# A helical minibinder and the surface of a secreted protein

The surface covered by this minibinder, on a secreted protein, consisted of several strands, a neighboring helix and the loops around them. It mixed hydrophobic side chains with polar and positively charged ones, and the 63-residue binder laid two helices across it.

The target sequence, possibly a single domain of the protein: MPRNLCLIRPCLGLTTRIECEIRPLAGENGLWTLLCAAGMAGAQPTAIKAQGPFYGPFVAEGVLEAIADCLAQQGYVVADDPPIWQLHLQAELRRINGERTRNLGDFQFHPEP

The starting binder: MSKKEKIDMYQDLIILFLDIQARLYMEAYMDGNPKEKLEATKDLFKIIISLNEKKEEVEKEDN

Predicted complex (target, then binder):
């Protein structure tokens, strides 16, 4: 399974789009996340969700495969177009990494587990 | 995938589709010509129902 995927489904002249990307979390701790943005094609995403943290990218790839299989059952197909929401996903990743840093409480610099 | 991972996946997909549906409904209201967009929201609702049924099936599974 690739580490990014774009899925589309046309409906009555409108197209919905889901873009997913697997990214490592900050801190070089072996943790990964799966980011998914959804919305209408040609617009900004209406929402972004993150799954994880996962120990390793292969677990995240398995989740992405499950998402792709599920969406294929709903009529989604892989888009040939380049990703359009990469900056939105990057911004969400930065937000998640910032939240994780604040939630550590103790600001000693230790490797994440 | 663990039971928790499956449930989280379905829940997040449901929320993503609900947000698309809400945006599409608002656009229909703003456009004053809602029929095409309202039909698309019905189509999205079918997807949401299907995802919720799958989530409920997972919730019944033994760990």
């Amino acid at each position: 399974m690739p580490r990014n995927l774009c899925l589309i489904r046309p409906c009555l002249g409108l197209t919905t789009r889901i873009e997913c990307e697997i990214r490592p979390l900050a801190g070089e701790n072996g943790l990964w996340t799966l980011l998914c943005a959804a919305g209408m094609a040609g617009a900004q995403p209406t929402a972004i969700k993150a799954q994880g943290p996962f120990y390793g990218p292969f677990v995240a790839e398995g989740v992405l495969e499950a998402i792709a299989d599920c969406l294929a059952q709903q009529g989604y197909v892989v888009a040939d177009d380049p990703p359009i929401w990469q900056l939105h996903l990057q911004a969400e990743l930065r937000r998640i990494n910032g939240e994780r840093t604040r939630n550590l409480g103790d600001f000693q610099f230790h490797p994440e587990p | 995938m663990s039971k928790k991972e499956k449930i989280d996946m379905y829940q997040d997909l449901i929320i993503l589709f609900l947000d698309i549906q809400a945006r599409l409904y608002m656009e229909a209201y703003m456009d004053g010509n809602p029929k095409e967009k309202l039909e698309a929201t019905k189509d999205l609702f079918k997807i949401i129902i299907s995802l919720n049924e799958k989530k409920e099936e997972v919730e019944k599974e033994d760990n």

All structures and binding effects described here were computed, and none was measured in an experiment. Each mutant was made from the working design, meaning the best binder up to that point, and compared with it.

## The strands around target Arg9 and Thr46

Changing binder Asp43 to Ile made predicted affinity fall sharply. From the binder's second helix, the aspartate had formed a salt bridge with target Arg9 and rested against target Cys11. Isoleucine had no charge to offer the arginine, which may be why the mutant could not be placed reliably. Asp43 stayed.

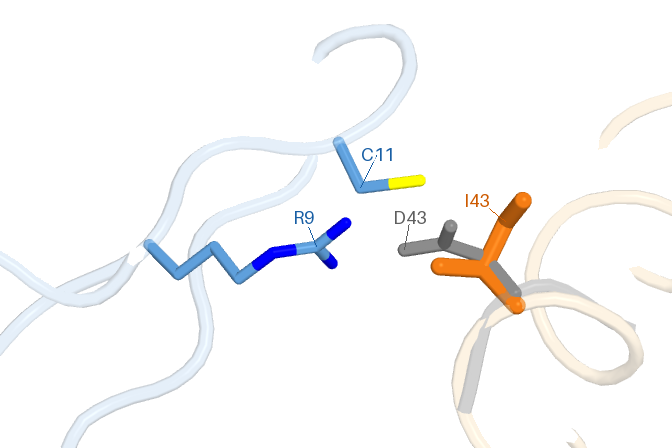
Binder Asp43 to Ile, overlaid on the earlier pose, with the old side chain in gray, the new one in orange and target Arg9 and Cys11 in blue. Throughout, dashed lines are the polar contacts of just the one model drawn; the description keeps to bonds found in a majority of the models.

Changing binder Asp19 to Ser made predicted affinity rise sharply. On the first helix, the aspartate had leaned on target Ala47, whereas serine lay against target Thr46 and formed a hydrogen bond with it. A small, neutral hydroxyl probably suited this strand better than a carboxylate, which is costly to shield from water. This mutant became the working design.

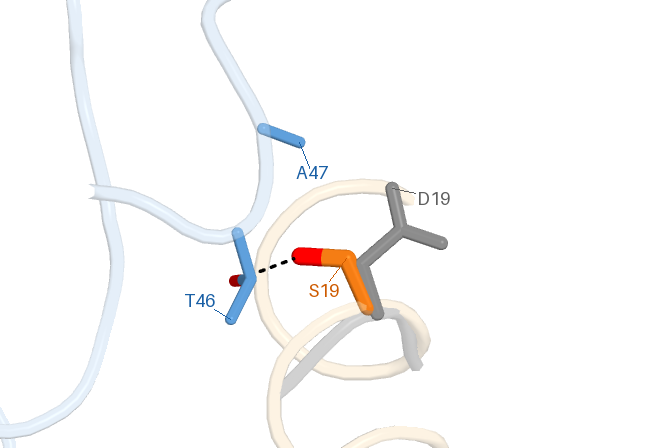
Binder Asp19 to Ser, beside target Thr46 and Ala47.

## From target Met40 across to the target helix

With binder Leu13 to Glu, Leu24 to Met and Glu36 to Gln, predicted affinity fell steeply. Leu24 had rested on target Met40, while Leu13 had only grazed the target helix and Glu36 the target's Leu12 and Leu14. No dependable model of the complex emerged, and the loss could not be assigned to any one change.

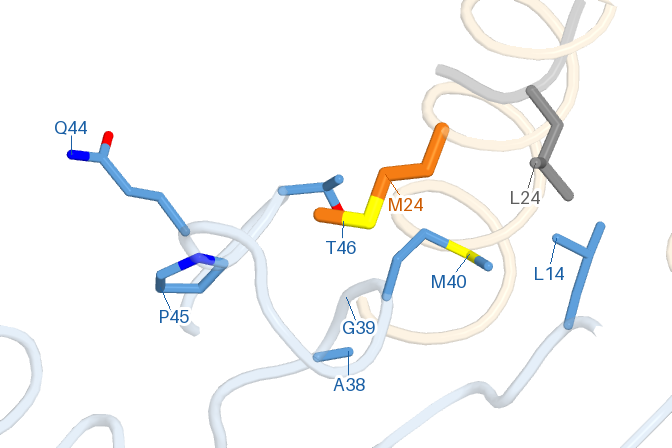
Binder Leu24 to Met, overlaid on the earlier pose near target Leu14, Met40 and Thr46.

Binder Tyr10 to Ala, Glu36 to Asp and Leu51 to His together brought another large fall in predicted affinity. All three original residues had touched the target only lightly, Tyr10 and Leu51 at its Cys70, yet the mutant's placement became uncertain. Such faint contacts did little to explain the result.

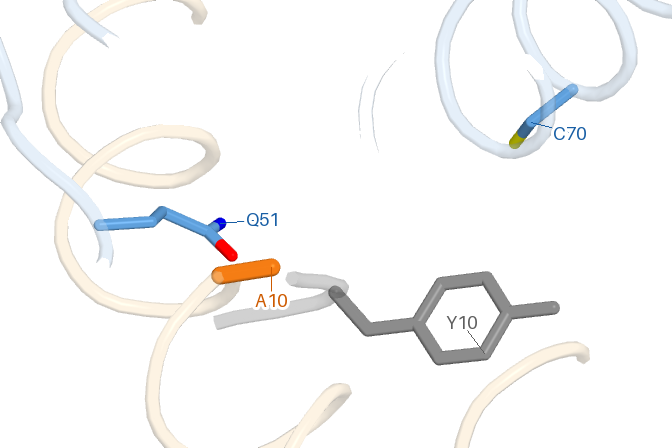
Binder Tyr10 to Ala, overlaid on the earlier pose with target Gln51 and Cys70.

A mutant combining binder Ile20 to Asn, Lys37 to Arg and Leu51 to Phe fell far below the working design in predicted affinity. Ile20 had covered target Thr16, Ala38 and Gly39. Asparagine traded Thr16 for target Met40 and hydrogen-bonded to the backbone of Gly39. On the second helix, Phe51 reached target Cys70 and Gln74, Arg37 stayed peripheral, and Asp43 lost touch with target Cys11. The new contacts may not have repaid the cost of burying a polar amide, though that change was not tested alone.

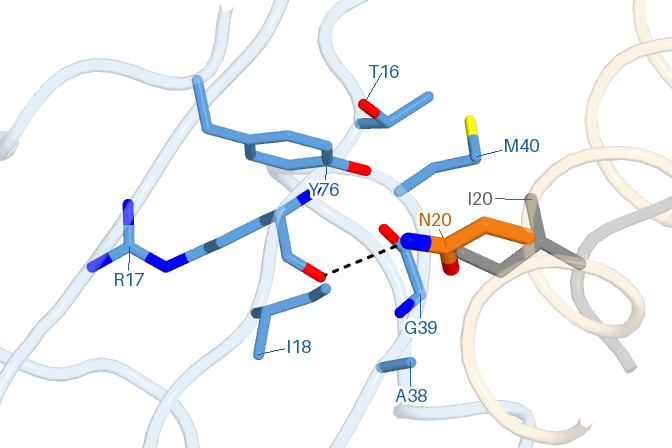
Binder Ile20 to Asn, among target Thr16, Ala38, Gly39 and Met40.

Binder Ser50 to Thr left predicted affinity about level. Serine had hydrogen-bonded to Gln74 on the target helix, which threonine merely brushed. That bond therefore seemed to contribute little, and the working design kept its serine.

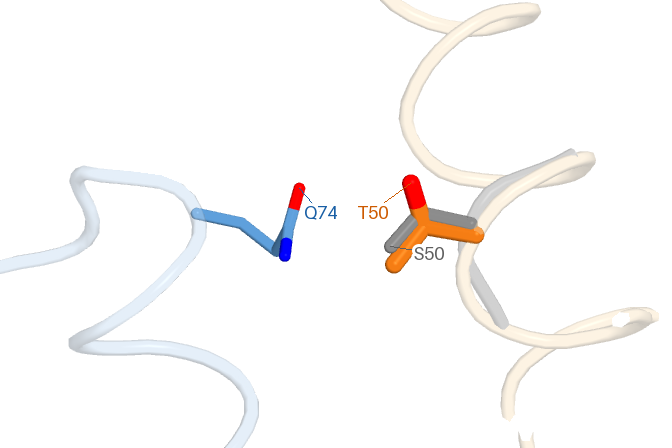
Binder Ser50 to Thr, next to target Gln74.

## The face of the binder's first helix

Predicted affinity hardly moved with binder Leu13 to Asp, Leu16 to Tyr and Glu39 to Asp. Leu16 had nestled among target Ala38, Ala47, Ile48 and Lys49, and Glu39 had lain against target Leu12. The mutant adopted a different pose, in which none of the new side chains kept a consistent hold on the target. The tie thus said little about their fit at the original site, and they were not kept.

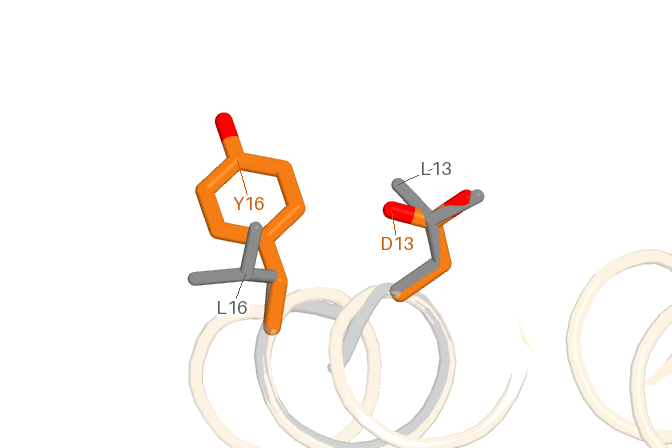
Binder Leu16 to Tyr and Leu13 to Asp, with the old binder overlaid on the new pose and no target residue near enough to draw.

When binder Phe17 to Trp, Ile20 to Ser and Ser50 to Gln came together, predicted affinity fell heavily. Phe17 had occupied a hydrophobic patch formed by target Ile18, Leu71 and Tyr76, with Ile20 on the nearby strands and Ser50 bonded to target Gln74. The mutant had no well-defined binding mode. Enlarging one hydrophobic residue while making its neighbor small and polar could have spoiled the fit.

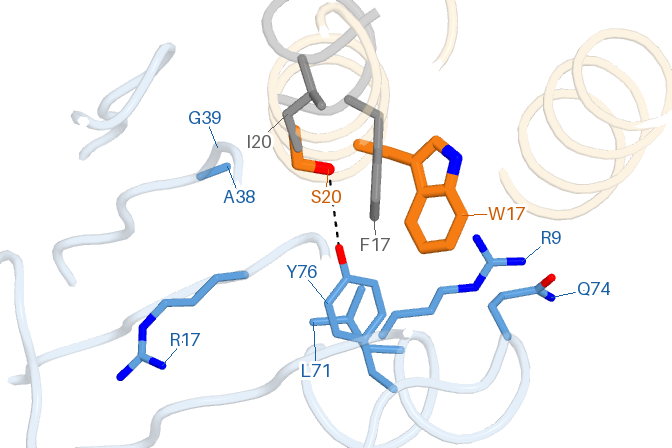
Binder Ile20 to Ser and Phe17 to Trp, with target Ala38, Gly39, Leu71 and Tyr76.

Binder Met9 to Val made no appreciable difference to predicted affinity. Methionine had spanned Ala66 and Ile67 on the target helix, and the shorter valine retained only Ile67. The extra reach appeared dispensable, but with nothing gained, Met9 remained.

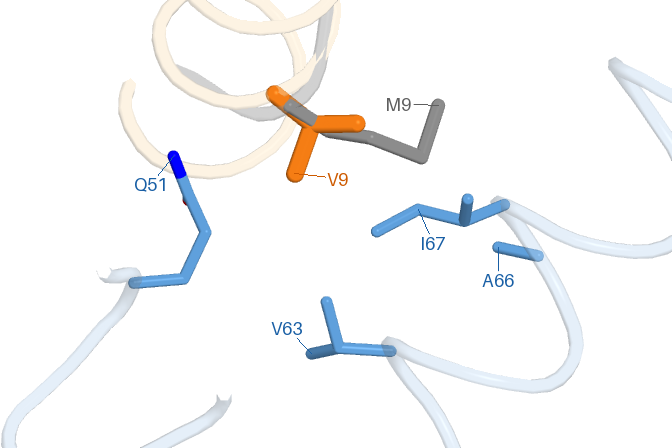
Binder Met9 to Val, facing target Val63, Ala66 and Ile67.

On its own, binder Phe17 to Trp caused a large fall in predicted affinity. Where phenylalanine had fitted against target Ile18, Leu71 and Tyr76, the tryptophan mutant could not be positioned with confidence. The larger indole was probably too bulky for this patch, and it could have accounted for the earlier loss in combination.

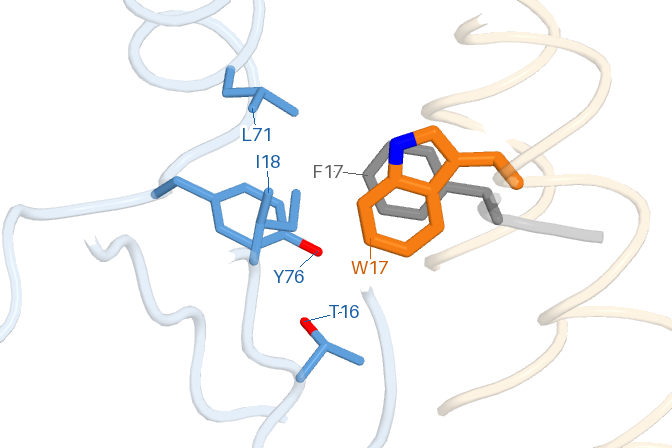
Binder Phe17 to Trp, near target Thr16, Ile18, Leu71 and Tyr76.

## Around target Arg9 and Lys49

Predicted affinity fell a long way with binder Asp43 to Arg. The new arginine lay against target Cys11 and Leu12, and binder Tyr10 settled onto target Cys70, but the salt bridge to target Arg9 was gone. Since both a hydrophobic and a positive replacement had fared badly, the negative charge was likely what mattered.

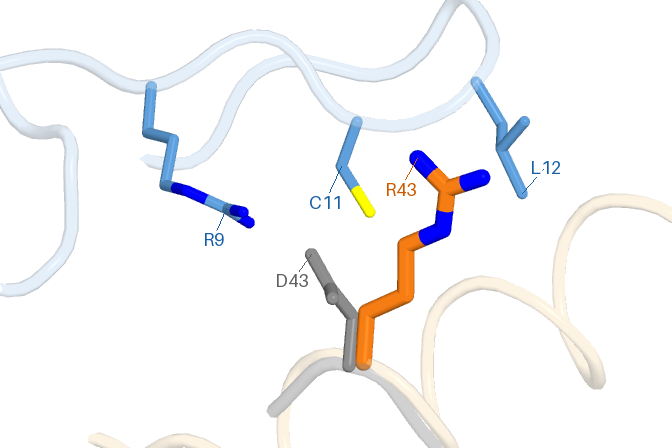
Binder Asp43 to Arg, beside target Arg9, Cys11 and Leu12.

Under binder Asp12 to Leu, Glu36 to Gly and Glu39 to Met, predicted affinity held steady. Leu12 gave up the aspartate's hydrogen bond to target Gln51, stayed against target Lys49 and added target Cys36 and Ala50. Binder Met39 still met the target's Leu12, while binder Gly36 made no lasting contact. Among other shifts, binder Glu5 and Asp8 picked up contacts with target Gln51. Gains and losses may have cancelled, and the changes were set aside.

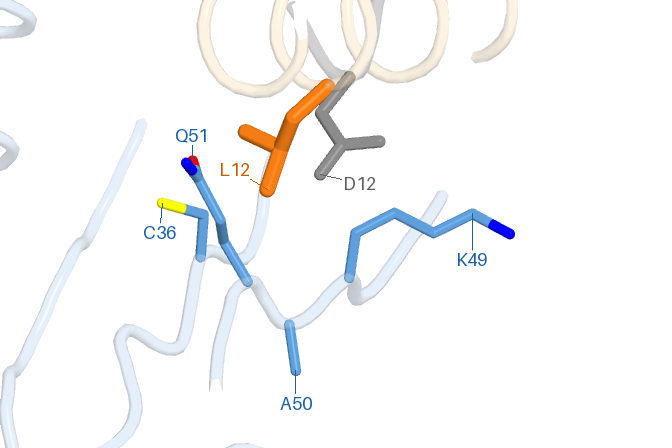
Binder Asp12 to Leu, with target Cys36, Lys49, Ala50 and Gln51.

Binder Leu16 to Gln also left predicted affinity essentially unchanged. The leucine's seat on target Ala38 and Ala47 through Lys49 was lost, and the binder took up another pose with glutamine making no stable contact. Both mutants lacking Leu16 had moved, suggesting that it helped set the binder's position. It stayed in the working design.

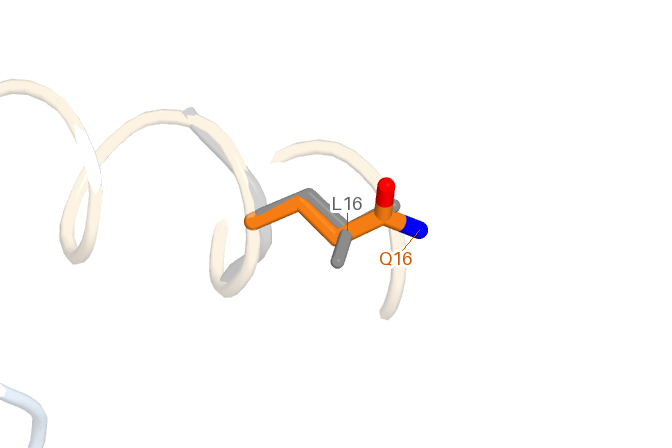
Binder Leu16 to Gln, with the old binder overlaid on the new pose and no target residue close enough to show.

## The rim and the binder's second helix

Binder Glu5 to Gln, Gln21 to Ala and Tyr25 to Glu together produced a rise in predicted affinity. Gln5 skimmed target Gln51, Phe54 and Val59 just as glutamate had, and binder positions 21 and 25 had no persistent target contact before or after. Binder Met9 gained a backbone hydrogen bond to target Gln51. The first helix may have settled a little differently, but the contacts did not reveal which change helped. All three entered the working design.

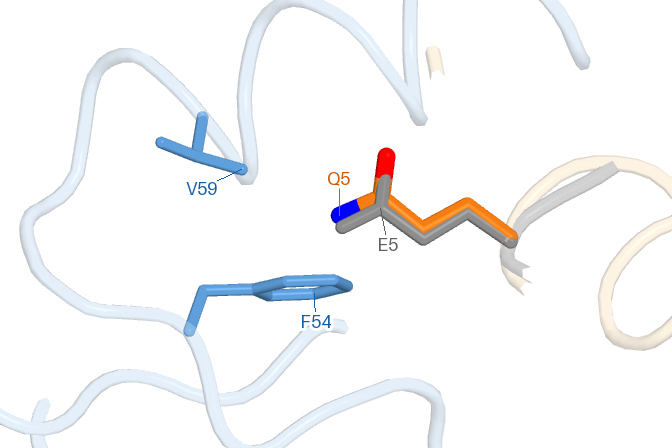
Binder Glu5 to Gln, near target Phe54 and Val59.

After binder Ala40 to Val, predicted affinity stayed about the same. Valine pressed against target Cys11, Leu12 and Leu14, which alanine had scarcely reached. However, binder Glu36 lost its packing on those leucines, and binder Ile47 lost target Arg9. The added bulk apparently just redistributed contacts, and Ala40 was retained.

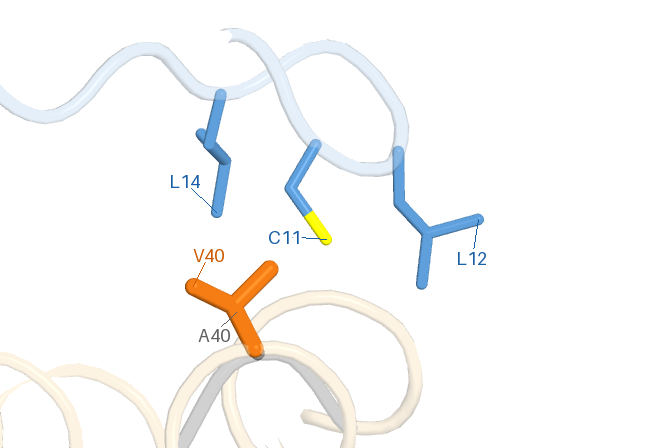
Binder Ala40 to Val, beside target Cys11, Leu12 and Leu14.

For binder Glu36 to Asp, Ile47 to Tyr and Leu51 to Tyr, predicted affinity fell sharply. Tyr47 kept the isoleucine's contacts with target Arg9 and Gln74, adding hydrogen bonds to the former and to the backbone of the latter. Meanwhile, the shorter Asp36 only brushed target Leu12 and Leu14, and Tyr51 sat loosely by the target helix. Hydrogen bonds from binder Met9 to target Gln51 and from binder Ser50 to target Gln74 disappeared. The bulky rings may have disturbed the wider fit, although their effect was not isolated.

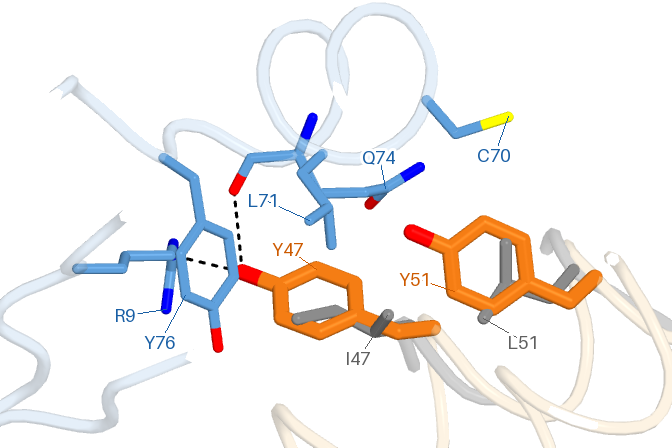
Binder Ile47 to Tyr and Leu51 to Tyr, with target Arg9, Cys70, Leu71 and Gln74.

## The whole interface

The best design overall carried Asp19 to Ser, Glu5 to Gln, Gln21 to Ala and Tyr25 to Glu. Its interface was modeled with confidence, and its predicted affinity stood far above that of the starting binder.

Its sequence: MSKKQKIDMYQDLIILFLSIAARLEMEAYMDGNPKEKLEATKDLFKIIISLNEKKEEVEKEDN

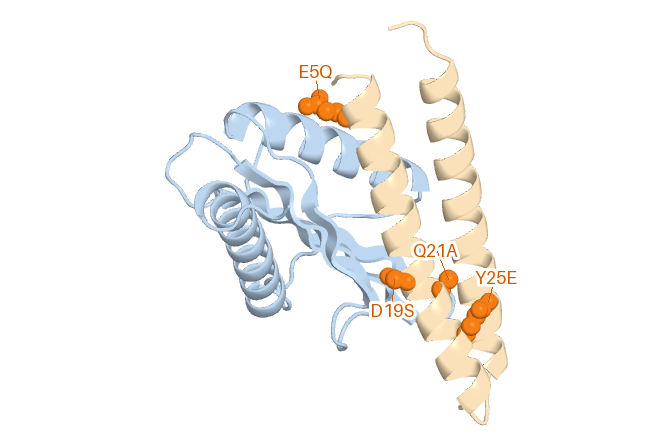
The final complex, with the target in pale blue, the binder in pale orange and the side chains that differ from the start as orange spheres.

The predictions favored a hydrophobic center flanked by well-matched polar residues. The clearest preferences in the binder were a small hydroxyl at position 19 for target Thr46, a negative charge at 43 for target Arg9, and phenylalanine at 17 for target Leu71 and Tyr76. On less direct evidence, they also favored aliphatic side chains over the target's strands, with binder Leu16 holding the pose and Ile20 covering target Ala38 and Gly39. Binder positions 9, 12, 39, 40 and 50 each tolerated a substitution, although 12 and 39 were changed only in combination.

The predictions argued against removing or reversing the charge at binder position 43 and against tryptophan at 17. Polar residues at 20 and rings at 51 also called for caution, having appeared only in combinations that lost predicted affinity. Extra contacts alone were no guarantee of a gain, and the modeled surface seemed to reward side chains whose size and charge matched the spot they covered.